Side-chain substitutions in a nanobody against a DUF86 protein

The target is a DUF86 domain-containing protein from Archaea. Its site is mostly helical, with hydrophobic side chains lying among charged ones.

Target sequence: MSKRTPELFVQDMLEAIEKIERYTSSIEDLEDFMREDMVVDAVLRNLEIIGEAAKNIPEDLRSKYGEIPWKRVVGLRNVVIHGYFAVDLEVVWVIVKRQLPELKEVLLKMMEELERSENK

The binder is a 121-residue nanobody that starts as: QVQLVETGGGLVQPGGSLRLSCTASGYTSDDYIDNWVRQAPGKGLEWLSGINADGSTTYYVDSVKGRFTISRDNAKNTLYLQMNSLQPDDTAVYFCARLEVGFFLDILKYWGQGTQVTVSS

Folding the sequences together gives this model.
Amino acid sequence: MSKRTPELFVQDMLEAIEKIERYTSSIEDLEDFMREDMVVDAVLRNLEIIGEAAKNIPEDLRSKYGEIPWKRVVGLRNVVIHGYFAVDLEVVWVIVKRQLPELKEVLLKMMEELERSENK
Amino acid sequence: QVQLVETGGGLVQPGGSLRLSCTASGYTSDDYIDNWVRQAPGKGLEWLSGINADGSTTYYVDSVKGRFTISRDNAKNTLYLQMNSLQPDDTAVYFCARLEVGFFLDILKYWGQGTQVTVSS
Repeated sequence: MSKRTPELFVQDMLEAIEKIERYTSSIEDLEDFMREDMVVDAVLRNLEIIGEAAKNIPEDLRSKYGEIPWKRVVGLRNVVIHGYFAVDLEVVWVIVKRQLPELKEVLLKMMEELERSENK
Repeated sequence: QVQLVETGGGLVQPGGSLRLSCTASGYTSDDYIDNWVRQAPGKGLEWLSGINADGSTTYYVDSVKGRFTISRDNAKNTLYLQMNSLQPDDTAVYFCARLEVGFFLDILKYWGQGTQVTVSS
């Protein structure tokens, strides 16, 4: 399988995180986030994209990056839970503000390593 | 593992006040957010208020702002909800919940069993 295929899924994850950062850049706290229905919907959609992209990364590659909690990252597809919109927005806000930056940092390192392997 | 037990529910007249307590026991991290949530008869869960572990930051849904006050006493491992100006539509089962925030998407939520609050003449 081409090494470039996993790079595209990592890139999709990074782009989705960057969109979430842009969409939430002017929101200061949980109370404001809860009032911004369109931002909430856009964040939930991009969390789903992150989880779907992570699912498509081959397991043997994911095992090399064990510091990333891949099961939980794939589980982001389920945070945009079907049915009632009373999804726990506190959990979503914590993910966005506290946990996505940690994931982004590791994904950037992963992307650099994959690009170096491609150029060799 | 954290166990949460609510107390302080009961029957109160409209306009009255009530103070709920939630006592935490068991193993806990020091990075968490405690919440009050309620469920009125036949309705879904409604998040009301949150407070961080050291008590420095509080959050409220607009519908209770100014009437309800969340607080904590860490020496007693106890979370409080002071409810003033209660009206019949505040009638619900009130739950406390703890959101433990770990590393890299490690989020755990614990719930109490709930305490009934009834606002009625």

Nothing here is measured: structures and outcomes alike are computed predictions. Numbering runs sequentially along each chain, without an antibody scheme. Each trial alters the parent sequence, meaning the best design so far, and is compared with it.

Trial 1 makes I33P in the binder's CDR1, where isoleucine rests against target E90. With proline in place, the binder is predicted to hold the target far more loosely. No reliable pose emerges; proline may distort the backbone here.

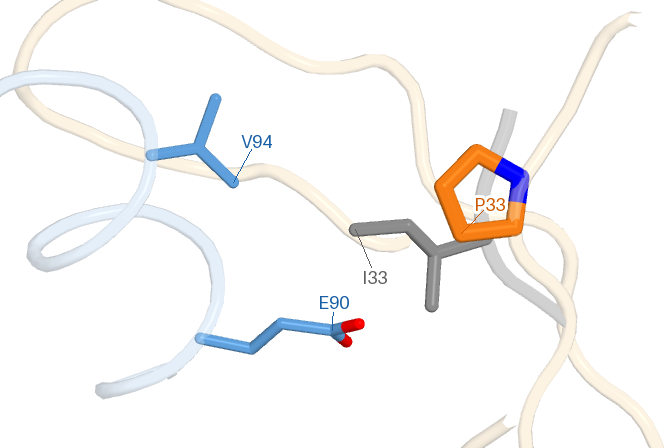
I33P overlaid on the parent pose near target E90 and V94, with the old side chain gray, the new one orange and target residues blue. Each close-up shows one of several predicted models, with close polar atoms joined by dashes; some don't hold up in repeat predictions, and the text doesn't count them.

Trial 2 makes F104W in CDR3, where phenylalanine contacts target P69, E102 and V106. I read the prediction as a loss for binding. The variant's placement is uncertain, but the larger ring probably fits this patch poorly.

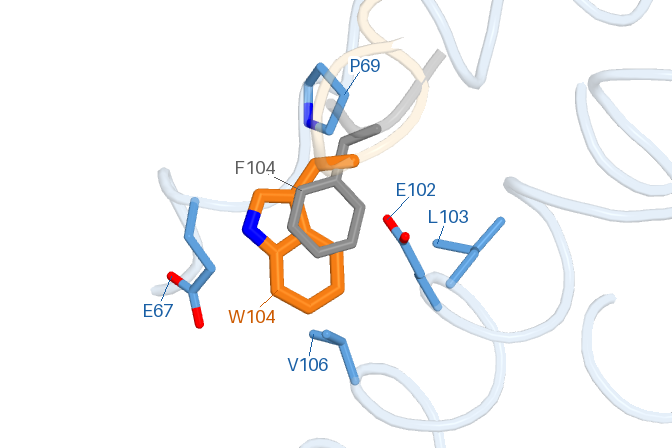
F104W with target P69, E102, L103 and V106.

Trial 3 combines I33G/L105W. Binder I33 touches target E90, while binder L105 nestles among target R72, V73, L76, I95 and Q99. Predicted affinity goes sharply down, and no dependable complex forms. Either the lost side chain or the added bulk could be responsible.

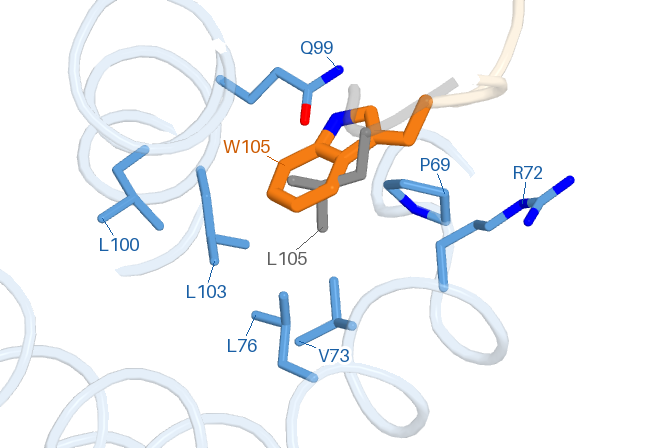
L105W among target R72, V73, L76 and Q99.

Trial 4, F103L, replaces a CDR3 ring that only grazes target Q99 and E102. With leucine present, modelled binding appears greatly diminished. The pose is unresolved, and such light contacts do not explain the loss; perhaps the ring supports the loop's shape.

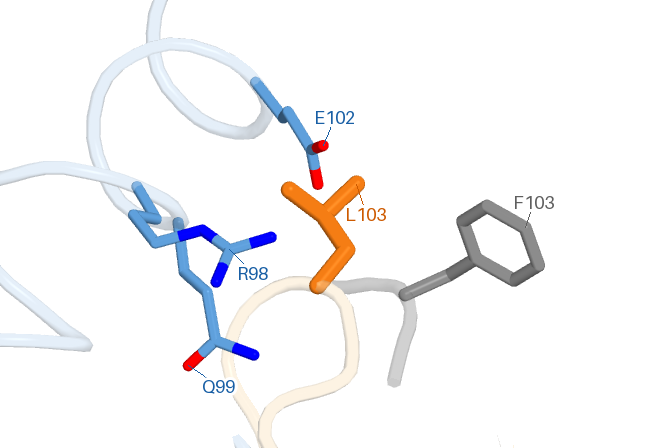
F103L overlaid on the parent pose near target R98, Q99 and E102.

Trial 5, L105G/D106G, removes both the leucine beside target V73 and L76 and the aspartate that forms a salt bridge with target R72. The pair renders the binder much less sticky in the prediction. There is no trustworthy pose, though adjacent glycines plausibly sacrifice packing and loosen CDR3.

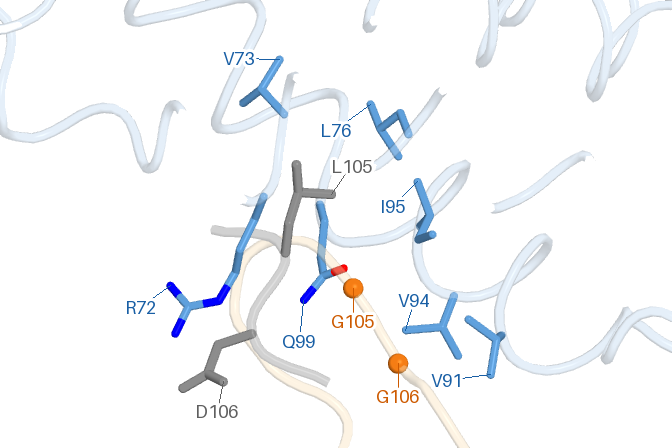
L105G/D106G overlaid on the parent pose near target R72, V73, L76 and I95.

Trial 6 makes I107W, where the CDR3 isoleucine lies against target V91, I95 and Q99. Once tryptophan is introduced, the expected grip is far weaker. The binder cannot be placed reliably, which suggests too little room for the ring.

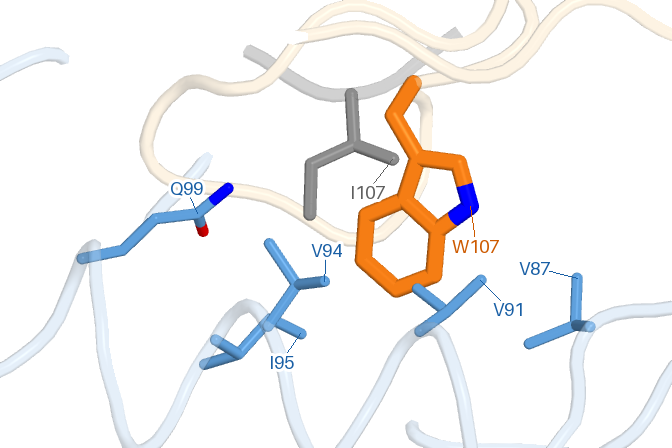
I107W with target V91, V94, I95 and Q99.

Trial 7 makes Y59M in CDR2, where tyrosine leans on target L30 and E31. As I see it, this is a large predicted loss. No convincing pose results; flexible methionine may be a poor replacement for a flat aromatic face.

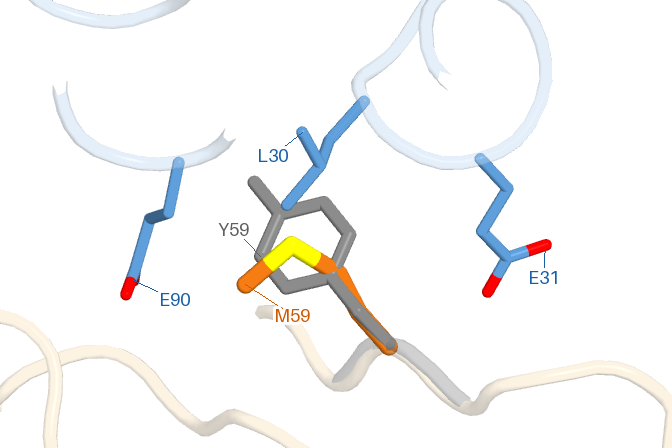
Y59M overlaid on the parent pose near target L30, E31 and E90.

Trial 8, V101T/L105Q, alters the CDR3 valine touching target V94 and the leucine beside target V73 and L76. Computed affinity falls steeply, leaving the pose in doubt. Both substitutions bring polar groups to hydrophobic contacts, a likely cost that cannot be divided between them.

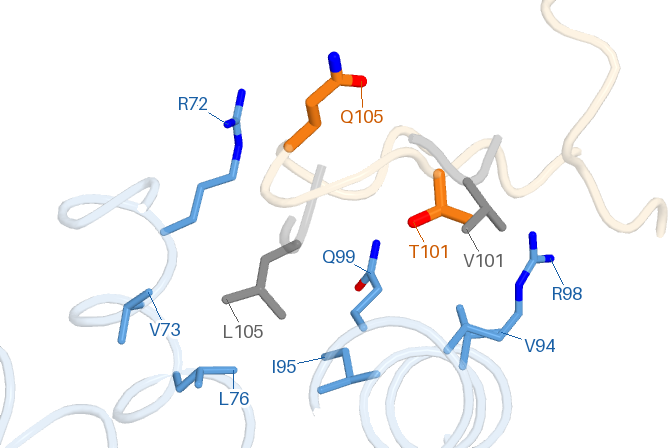
V101T/L105Q overlaid on the parent pose near target V73, L76, V94 and I95.

Trial 9, D31L/D106T, replaces aspartates that pair with target R98 and R72, respectively. With both present, predicted binding appears much reduced, and no firm pose is found. Losing charge pairs may matter, but neither substitution is isolated. The parent sequence is still the starting design.

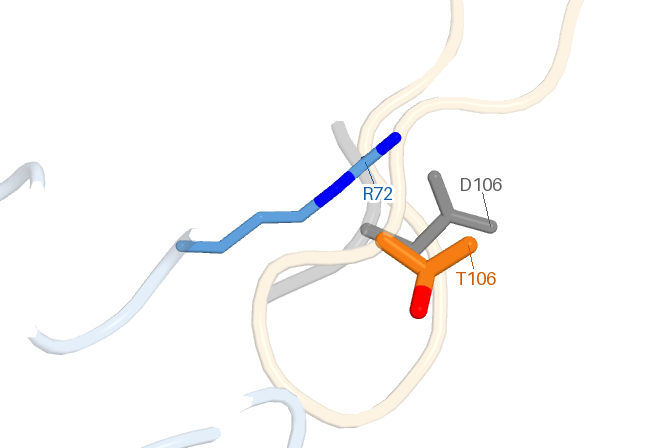
D106T beside target R72.

Trial 10 combines V101I/F104M. The valine touches target V94, and the phenylalanine meets target P69, E102 and V106. Together the substitutions make the binder stickier in the prediction. Binder I101 reaches target R98 as well as V94. Binder M104 contacts target P69, E102 and L103 and adds a backbone hydrogen bond to E102. Extra reach or a more adaptable side chain could explain the gain, and both substitutions are carried forward.

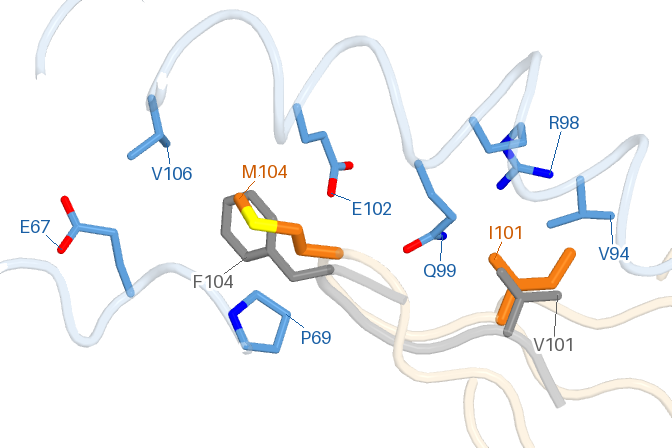
V101I/F104M with target P69, V94, R98 and E102.

Trial 11, M104L, replaces that methionine against target P69, E102 and L103. With leucine installed, the binder is predicted to bind more tightly. L104 keeps those contacts and the hydrogen bond while adding target V106, and binder L105 regains contact with target L76. A compact, branched side chain seems to suit this patch, and it joins the parent sequence.

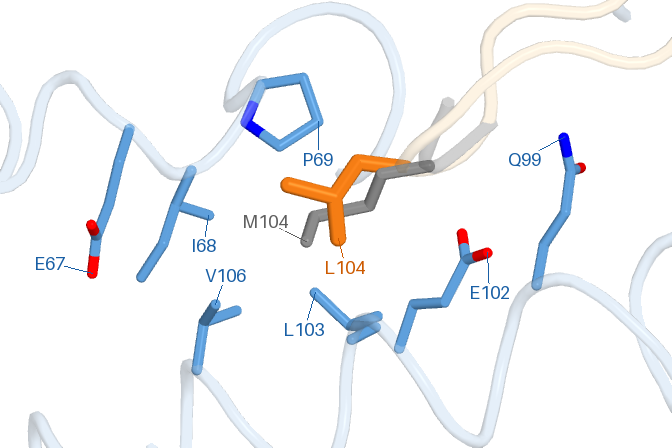
M104L with target P69, E102, L103 and V106.

Trial 12 makes D106F, where aspartate both lies against target R72 and pairs with its charge. I take the prediction as a severe loss for binding. F106 merely brushes target Q99, although binder L105 gains a backbone hydrogen bond to that residue. Ring bulk and lost charge are both possible causes.

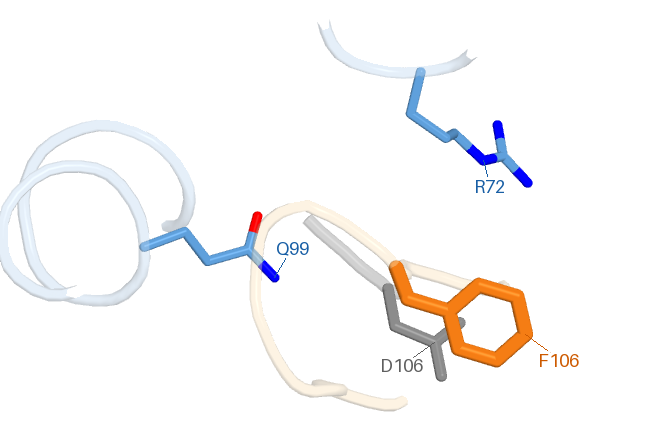
D106F with target R72 and Q99.

Trial 13, D106S, replaces the same partner of target R72. Predicted affinity is essentially flat. Serine still touches R72 and makes a backbone hydrogen bond to target Q99. The salt bridge therefore seems dispensable, which points to size as phenylalanine's likelier problem. The parent sequence keeps D106.

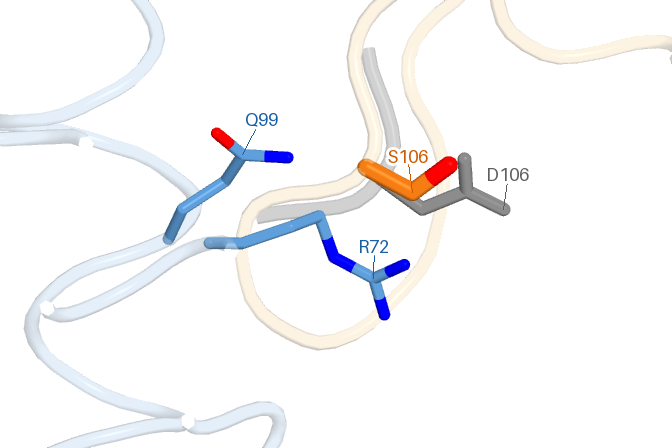
D106S with target R72 and Q99.

Trial 14 combines G102I/L108E in CDR3. The glycine makes a backbone hydrogen bond to target Q99, while the leucine has no lasting target contact. With this pair present, computed binding appears greatly weakened. Neither new residue engages the target, and backbone hydrogen bonds from binder Y60 to target E31 and binder L104 to target E102 also disappear. The loop may have shifted, through either substitution.

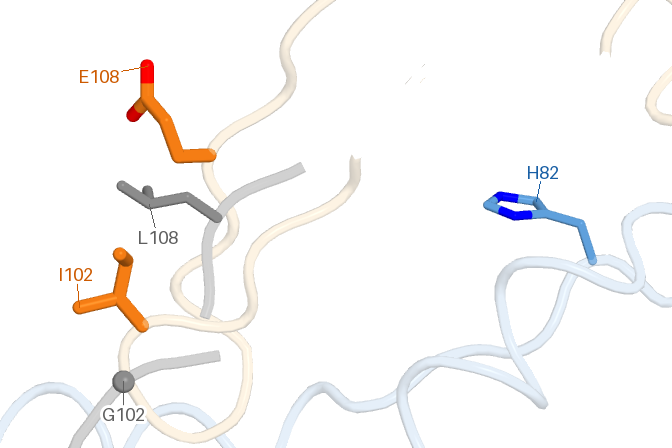
G102I/L108E with target H82.

Trial 15, G102Q, changes only the glycine bonded to target Q99. It leaves the binder far less sticky in the prediction. Glutamine finds no stable partner. Despite new contacts elsewhere, binder F103 loses its packing against target E102, and binder L104 its hydrogen bond there. Glycine probably permits a loop shape that larger residues disturb, which would also fit the isoleucine variant.

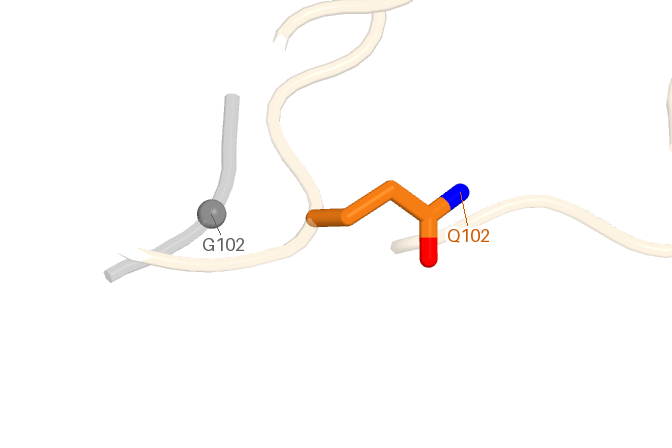
G102Q, with no target residue near enough to draw.

Trial 16 makes I33Y, where isoleucine now only skims target E90 and V94. Once tyrosine is in place, the binder is expected to bind more loosely. Y33 rests on target V94 and hydrogen bonds to target R98, but binder K109 loses a salt bridge to target E90. That loss may outweigh the new contacts, and I33 stays.

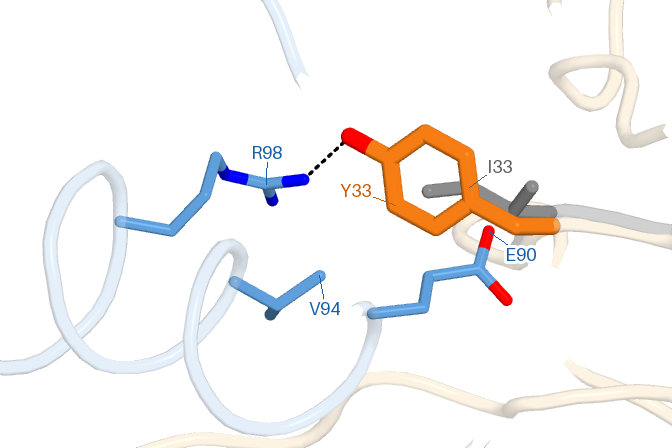
I33Y with target E90, V94 and R98.

Trial 17, L108R, replaces a leucine with no persistent target contact. I read this one as a predicted gain. The new arginine sits near target R72, where like charges should repel, so the contacts do not explain the improvement. R108 enters the parent sequence.

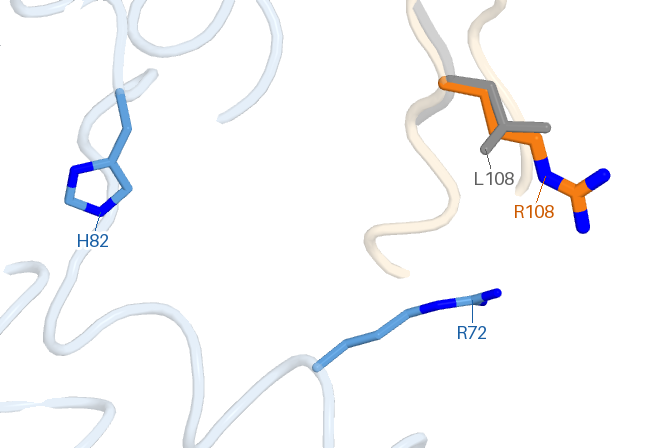
L108R with target R72 and H82.

Trial 18 makes K109N, where the CDR3 lysine forms salt bridges with target D88 and E90. Predicted affinity goes down. Asparagine holds no steady contact, and new packing of binder V37 on target V87 and binder W47 on target A86 apparently cannot replace the charge pairing. K109 is retained.

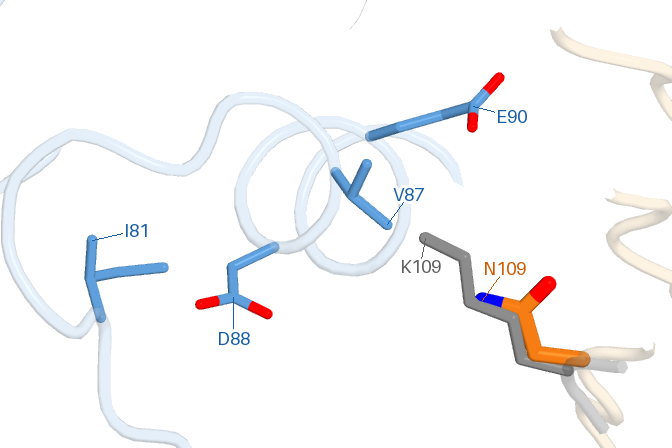
K109N with target V87, D88 and E90.

The best design overall carries V101I/F104L/L108R. It has a confidently modelled interface and is predicted to bind far better than the start.

Final sequence: QVQLVETGGGLVQPGGSLRLSCTASGYTSDDYIDNWVRQAPGKGLEWLSGINADGSTTYYVDSVKGRFTISRDNAKNTLYLQMNSLQPDDTAVYFCARLEIGFLLDIRKYWGQGTQVTVSS

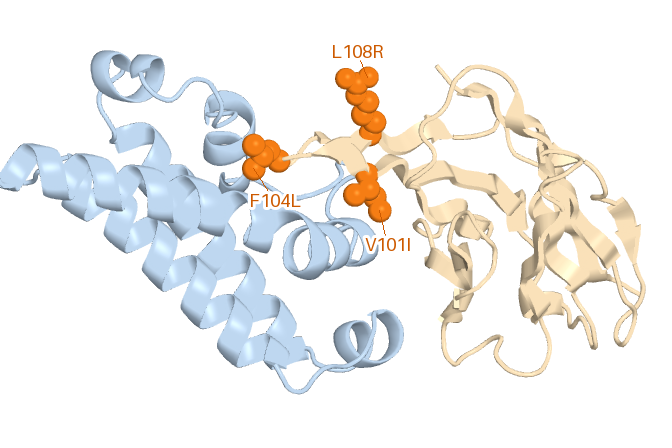
The final complex, with the target pale blue, the binder pale orange and side chains that differ from the start as orange spheres.

The predictions favor a CDR3 that lays medium-sized aliphatic side chains against the target: I101 on target V94 and R98, L104 on target P69, E102 and V106, L105 on target V73 and L76, and I107 on target I95 and Q99. They also favor glycine at binder position 102 and keeping the rings of F103 and Y59, with Y59 lying alongside framework W47 at target L30.

Around this core, the favored design pairs binder K109 with target D88 and E90. Binder D31, D62 and K65 meet target R98, R35 and E31, respectively, though none is tested alone. Binder position 106 accepts small, polar aspartate or serine, and 108 prefers arginine to leucine for reasons that remain unclear. The predictions argue against tryptophan at 104 or 107, phenylalanine at 106, proline or tyrosine at 33 and a large side chain at 102, and, from combined substitutions only, against replacing L105.